The target is the microbial-type PARG catalytic domain-containing protein of Anaerotignum lactatifermentans, possibly just one domain of it, and the binder is a 78-residue minibinder. All structures and binding outcomes here are computed predictions, not measurements.

Target sequence: MQESEKSLYTNRALYSPDVIFENNGGLISCDVITCASPNKSAAQKYCNVSNEENMEALKSRIKFLLDVAEDNSVNTLILGAYGAGVFGQSPTEVASVFVETLKNYDYHFANIIFAIPKGKNGNFECFKNVLLRK

Starting binder: MRPEIAVVEALILRFRDRRTGAVVDFIAPRAERGRRPLAELADGTELALHARDGGRAAVTPRSPDAPLDDLVLVEVRD

A model of the two together, with the target as the first chain:
């Protein structure tokens, strides 16, 4: 039960340099950061996690993720919605935590790309509104 | 806010790790014109994990159980 920290997981990551992505003989390489977002849906349904506990984990994880990328000299970081899918995080909250963290800490990324599917859940518009409105 | 921030349309790319058989999903932005795409769909849509320079990294929000190495695209979805 406590091993996954009530489905919020822990600050752990793998940095995998030069991962090869293949499609029909075409190859590209990209570094990969493997870092679990907190699973709000499971944490609240099965582990009695409060909104405050989830937000603390989310803030801590996003800072940890950005620190890992910074420590590996990442110049361009490519992110999805980071927890705002089936894990149930609010897209507004996720995007806001990224904005706040990037504001409060001195990172040296040149580019951050939030690649968000434009499907039916409104995440794309929400991330765009929060991240680009300021 | 120091970095240039972009919010772009993307699709979910499903890969299989060639060694382990594990399935991993990545979010792929649409390719910029003149850059090598990772994938091209039947309608001509180009998808890539592009970076302007070296030192690019993509994040996958999954448990860090094993390093990733060689990934083969098996599915593209919305």
């Amino acid at each position: 039960m406590q091993e996954s920290e009530k489905s919020l997981y822990t600050n752990r990551a793998l940095y995998s340099p030069d991962v090869i992505f293949e499609n029909n003989g075409g190859l590209i390489s990209c570094d990969v950061i493997t870092c679990a977002s907190p699973n709000k849906s499971a944490a609240q349904k099965y582990c009695n996690v409060s909104n405050e506990e989830n937000m603390e984990a989310l803030k801590s994880r996003i800072k940890f993720l950005l620190d890992v990328a910074e420590d590996n000299s990442v110049n361009t970081l490519i992110l999805g919605a980071y927890g705002a899918g089936v894990f149930g995080q609010s897209p507004t909250e996720v995007a806001s935590v990224f904005v706040e963290t990037l504001k409060n800490y001195d990172y040296h990324f040149a580019n951050i790309i939030f690649a968000i599917p434009k499907g039916k859940n409104g995440n794309f518009e929400c991330f765009k509104n929060v991240l680009l409105r300021k | 806010m120091r970095p240039e921030i972009a919010v772009v349309e993307a699709l979910i790319l499903r890969f299989r790790d060639r060694r382990t058989g594990a399935v991993v999903d990545f979010i792929a932005p649409r390719a910029e014109r003149g850059r090598r795409p990772l994938a091209e769909l039947a309608d001509g849509t180009e998808l890539a994990l592009h970076a302007r320079d070296g030192g690019r990294a993509a994040v996958t929000p999954r448990s860090p159980d094993a390093p990733l190495d060689d990934l083969v695209l098996v599915e593209v979805r919305d």

The site is largely hydrophobic and rich in strands. In the starting model, binder residues 4–10 pair backbone to backbone along target A110–I116, with binder V7 against the target helix bearing F124, F127 and L131. Binder residues 55–60 run beside target D31–I33 and T76–I78, while residues 69–73 pair with target I20–E22.

## A10K and F26Y

Together, A10K and F26Y are predicted to impair binding severely. In the starting design, binder A10 hydrogen-bonds to the backbone of target I116 and touches A115, while binder F26 rests on target F21 and V32. The mutant cannot be placed reliably. A long charged chain or an added hydroxyl could be awkward in these nonpolar surroundings, but neither is tested alone.

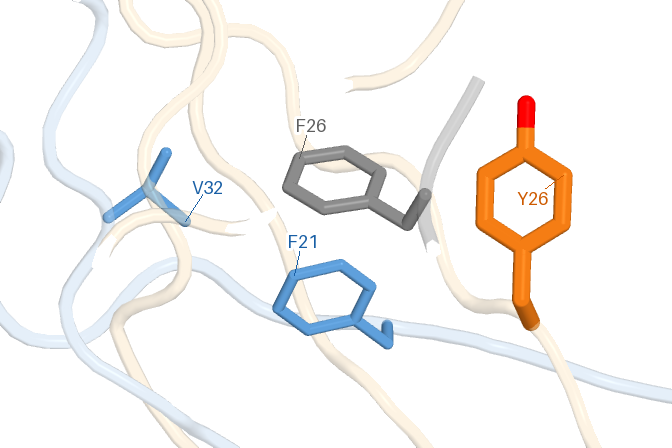
F26Y near target F21 and V32, with the mutant laid onto the earlier pose, the old side chain gray, the new one orange and target residues blue. These views use one predicted model apiece and draw its polar contacts as dashes; the text goes by what most predictions agree on, which may be fewer bonds.

## F15K

F15K alone is computed to be highly unfavorable. Binder F15 lies against target F21, and with lysine there the model finds no dependable pose. A flexible, charged side chain probably cannot replace this contact between aromatic rings.

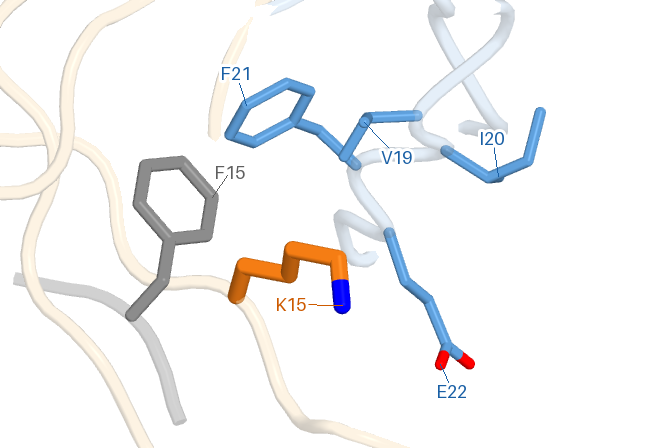
F15K beside target V19, I20, F21 and E22.

## R56F

R56F is expected to leave affinity about the same. The binder's arginine touches target C30 and hydrogen-bonds to the backbone of S29. Phenylalanine trades these for contact with target T76 and keeps the backbone bond to D31. The exchange appears even, and the starting design remains the current lead.

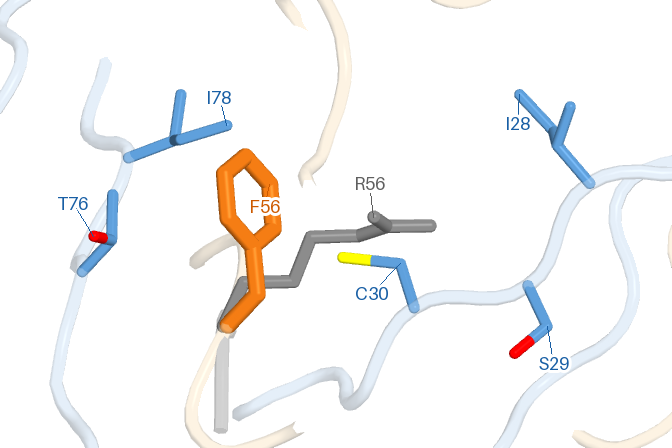
R56F among target I28, S29, C30, T76 and I78.

## A10I and I12L

The mutant with A10I and I12L is less likely to bind, by the model. Binder I10 retains alanine's contacts with target A115 and I116 and adds P117, while binder position 12 loses its faint touch on P117. Binder P64 also leaves target T34. These small differences do not clearly explain the decline.

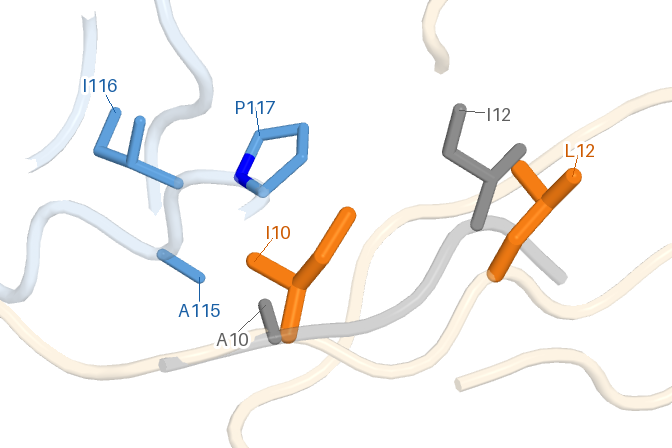
A10I and I12L next to target A115, I116 and P117.

## A6E, R36K and A57P

The combination of A6E, R36K and A57P is predicted to stabilize the complex. Binder E6 keeps the backbone bonds to target I112 and F114, and its longer side chain reaches I113. Neither residue at binder position 36 makes a lasting contact.

Binder A57 sits against target D31, I33 and V74, with backbone bonds to T76 and I78. Proline instead touches target C30 and bonds to the backbone of D31. It has no amide hydrogen to donate, which may favor a different alignment of this segment. No single change can be credited, and all three enter the current lead.

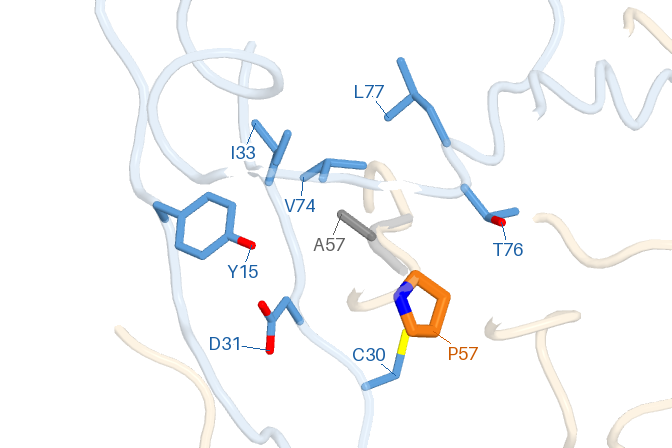
A57P with target Y15, C30, D31, I33, V74, T76 and L77.

## I27P and T60V

Adding I27P and T60V is expected to enhance affinity. In the current lead, binder I27 touches only target A115, whereas proline also meets L79 and G80. Binder T60 merely grazes the target, but valine settles against target L65, L79 and Y82 and forms a backbone bond with I78. Binder L38 gains contacts with target F21, N23 and I28 too.

Valine has threonine's shape with a methyl in place of the hydroxyl, which plausibly suits this hydrophobic patch. The two contributions cannot be separated, and both changes are carried forward.

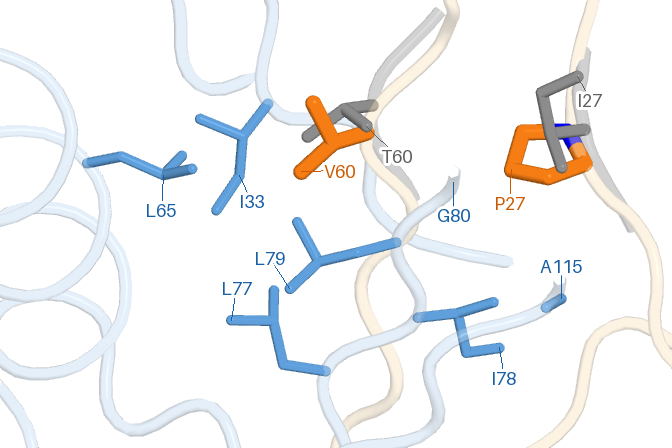
T60V and I27P with target I33, L65, L77, I78, L79, G80 and A115.

## A10L, F15L and D70F

A10L, F15L and D70F together are predicted to destabilize the complex greatly. No trustworthy pose emerges, so the new contacts are unknown. The mutant removes a possible repulsion between binder D70 and target E22, but it also takes away the ring facing target F21 and enlarges the residue beside target A115 and I116. Either could matter, given the earlier mutants at binder positions 10 and 15.

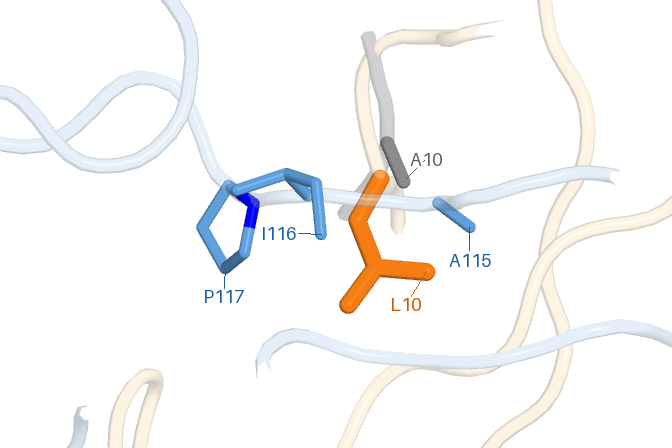
A10L beside target A115, I116 and P117.

## R56L and D70E

Pairing R56L with D70E is computed to be unfavorable. In the current lead, binder R56 forms a salt bridge with target D31 and backbone bonds with N75 and T76. Leucine keeps none of these and touches target I78 instead, while binder E70 reaches target I20. The pose moves, and binder L38 loses target F21 and N23.

The lost salt bridge may contribute. That would fit the neutral R56F result, since arginine has no such bridge in the starting design.

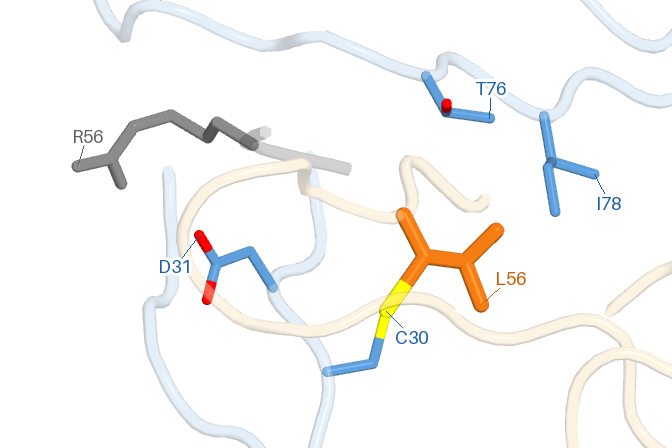
R56L near target C30, D31, T76 and I78, with the old binder laid onto the new pose.

## R35M and V59Y

R35M with V59Y is expected to reduce affinity. Binder position 35 stays clear of the target. Y59 reproduces valine's contacts with target C30 and I78 and its backbone bonds to D31 and I33, so the ring adds no partner. Meanwhile binder P29 loses target A115, and binder R52 loses a bond to T76. The extra bulk may be disturbing neighboring contacts.

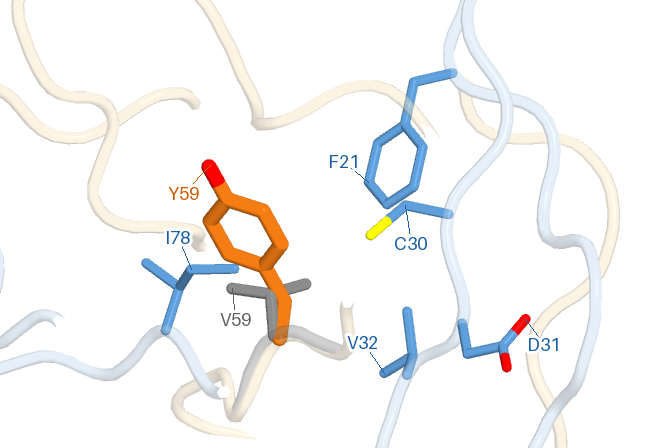
V59Y among target F21, C30, D31, V32 and I78.

## V8E

V8E makes little difference to predicted binding. The backbone bonds to target F114 and I116 persist, while the side chain moves from target A115 to I113. This position seems to work mainly through its backbone. The current lead keeps valine.

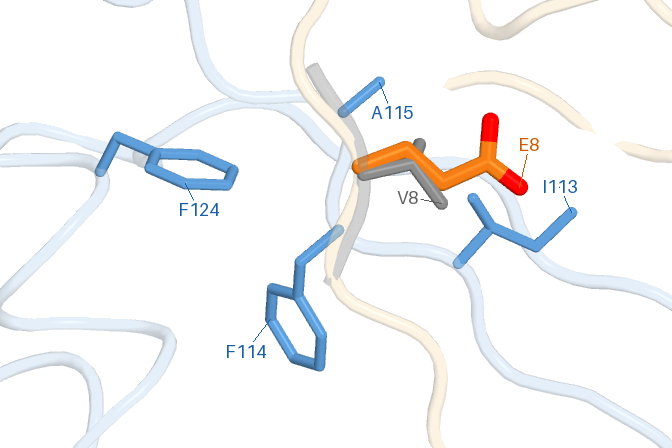
V8E with target I113, F114, A115 and F124.

## L49F

L49F is predicted to improve binding. Binder L49 touches only target F21, while phenylalanine keeps that contact and extends to C30 and I78. The broader ring probably covers more of this nonpolar surface. As the only change, it accounts for the gain and joins the current lead.

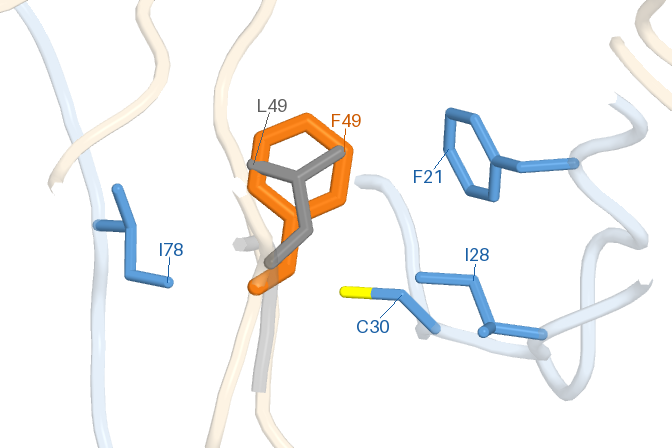
L49F among target F21, I28, C30 and I78.

## E4S, F26L and V60Y

With E4S, F26L and V60Y, the binder is far less likely to bind, by the model. Binder S4 preserves the backbone pairing with target A110 and I112, but L26 holds only F21, giving up V32. Binder Y60 loses valine's contacts with target L79 and Y82 and its backbone bond to I78.

The pose shifts, breaking the salt bridge from binder E9 to target K118. Tyrosine may be too large for the space valine fills, though the other changes could share the blame.

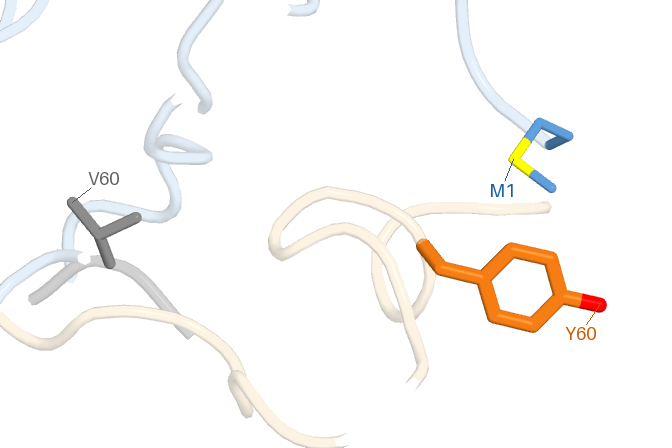
V60Y with target M1, with the old binder laid onto the new pose.

## E6Y and R56L

E6Y combined with R56L is expected to reduce affinity sharply. Binder Y6 maintains the strand pairing and contact with target I113, but only leans on N111, where glutamate makes a hydrogen bond. Binder L56 again forfeits the salt bridge to target D31. The binder is repositioned, and its P27 leaves target L79 and A115. Losing two polar links at once may explain the size of the drop.

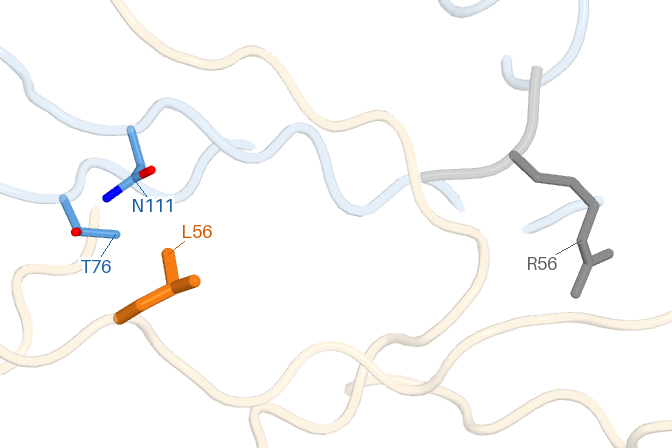
R56L with target T76 and N111, with the old binder laid onto the new pose.

## K36I and L68Y

K36I and L68Y are jointly predicted to destabilize the complex. In the current lead, binder K36 hydrogen-bonds to the backbone of target L27. Isoleucine's side chain cannot do this and only brushes target I28. Binder Y68, like leucine, makes just glancing contact with target S16, V19, V32 and T34. The missing hydrogen bond is a plausible cause.

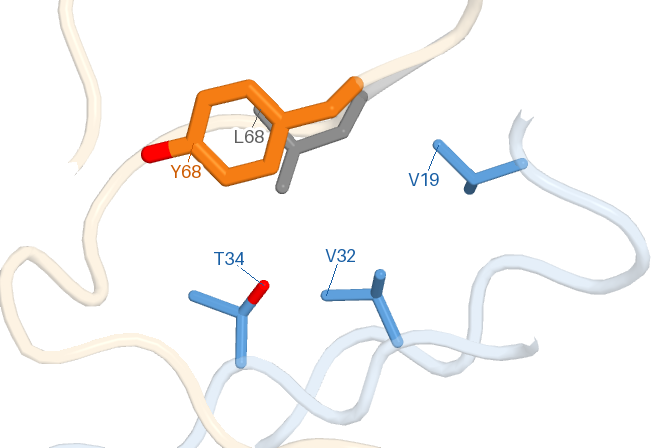
L68Y near target V19, V32 and T34.

## I5M, K36Y and A51L

The set I5M, K36Y and A51L is computed to be strongly unfavorable. Binder M5 keeps target I112 but exchanges F114 and L132 for V99, L131 and K134. Binder Y36 touches target I113 and lacks the bond to L27, and position 51 remains peripheral. Binder E6 also loses its hydrogen bond to target N111, and binder V7 leaves L131. This suggests that the first strand sits less well, although no change is isolated.

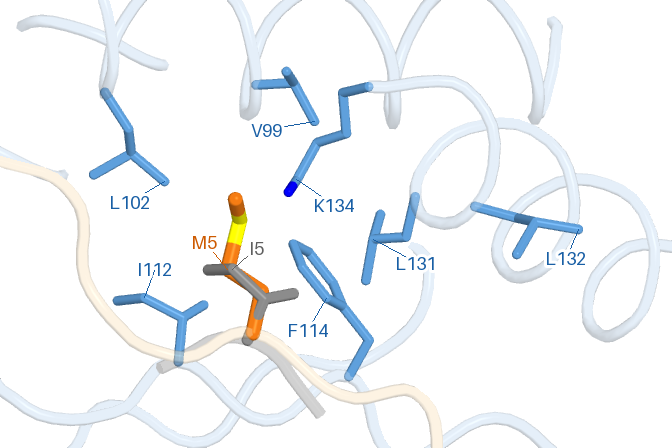
I5M among target V99, L102, I112, F114, L131, L132 and K134.

## I12Q, L68V and L71I

I12Q, L68V and L71I together are predicted to impair binding greatly. In the current lead, binder I12 touches target P117 and binder L68 is marginal. Binder L71 lies on target V19 and F21 while pairing with I20 and E22. The mutant has no reliable pose, leaving the cause open. Added polarity at position 12 or altered branching at 71 could each disrupt packing.

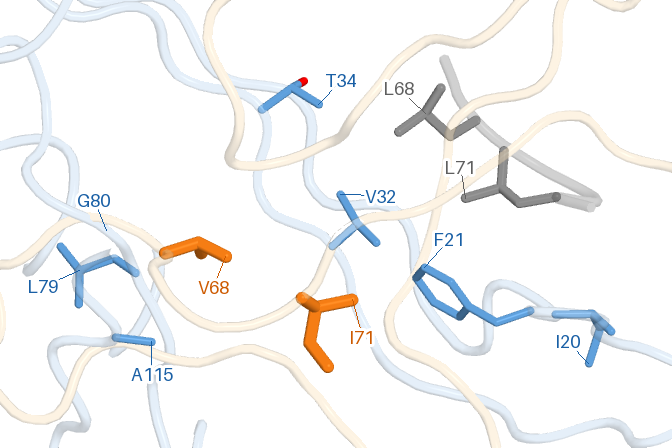
L71I and L68V with target I20, F21, V32, T34, L79, G80 and A115, with the mutant laid onto the earlier pose.

## D65N

D65N is computed to be essentially neutral. Binder D65 skims target R12 and T34, and asparagine skims L14 and T34. Charge seems to matter little at this fringe position, and the change is not kept.

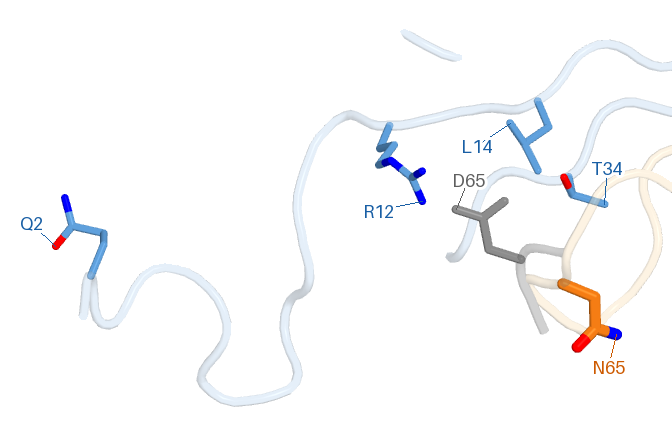
D65N near target Q2, R12, L14 and T34.

## What the predictions favor

The best design is the L49F mutant, which also carries A6E, I27P, R36K, A57P and T60V. Its interface is modelled confidently, and it is expected to bind far better than the starting design.

Final binder: MRPEIEVVEALILRFRDRRTGAVVDFPAPRAERGRKPLAELADGTELAFHARDGGRPAVVPRSPDAPLDDLVLVEVRD

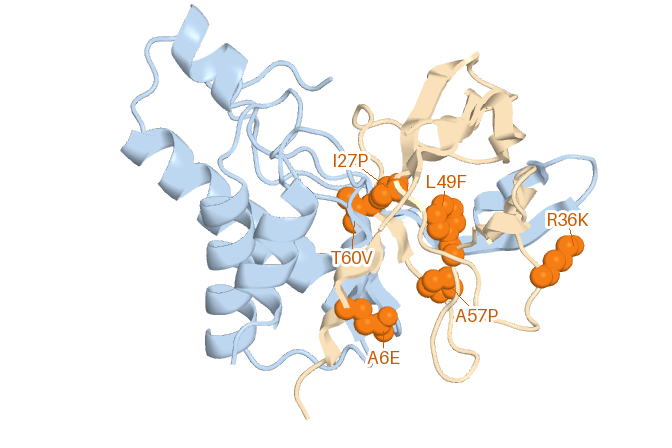
The final complex, with the target pale blue, the binder pale orange and side chains that differ from the start as orange spheres.

The predictions favor backbone pairing through binder residues 4–10, 57–60 and 69–73, supported by well-fitted hydrophobic side chains. The clearest single-change evidence is for phenylalanine at binder positions 15 and 49, both facing target F21. Mutants with several changes suggest keeping I5, F26 and L71, a small residue at 10, prolines at 27 and 57, and valines at 59 and 60.

The favored polar links join binder E6 to target N111, binder K36 to the backbone of target L27, and binder R56 to target D31. Binder positions 8 and 65 tolerate the substitutions tried. The model argues against lysine at binder position 15 and, less directly, against extra bulk at 10, 59 or 60 and against replacing those polar links with hydrophobic or aromatic side chains.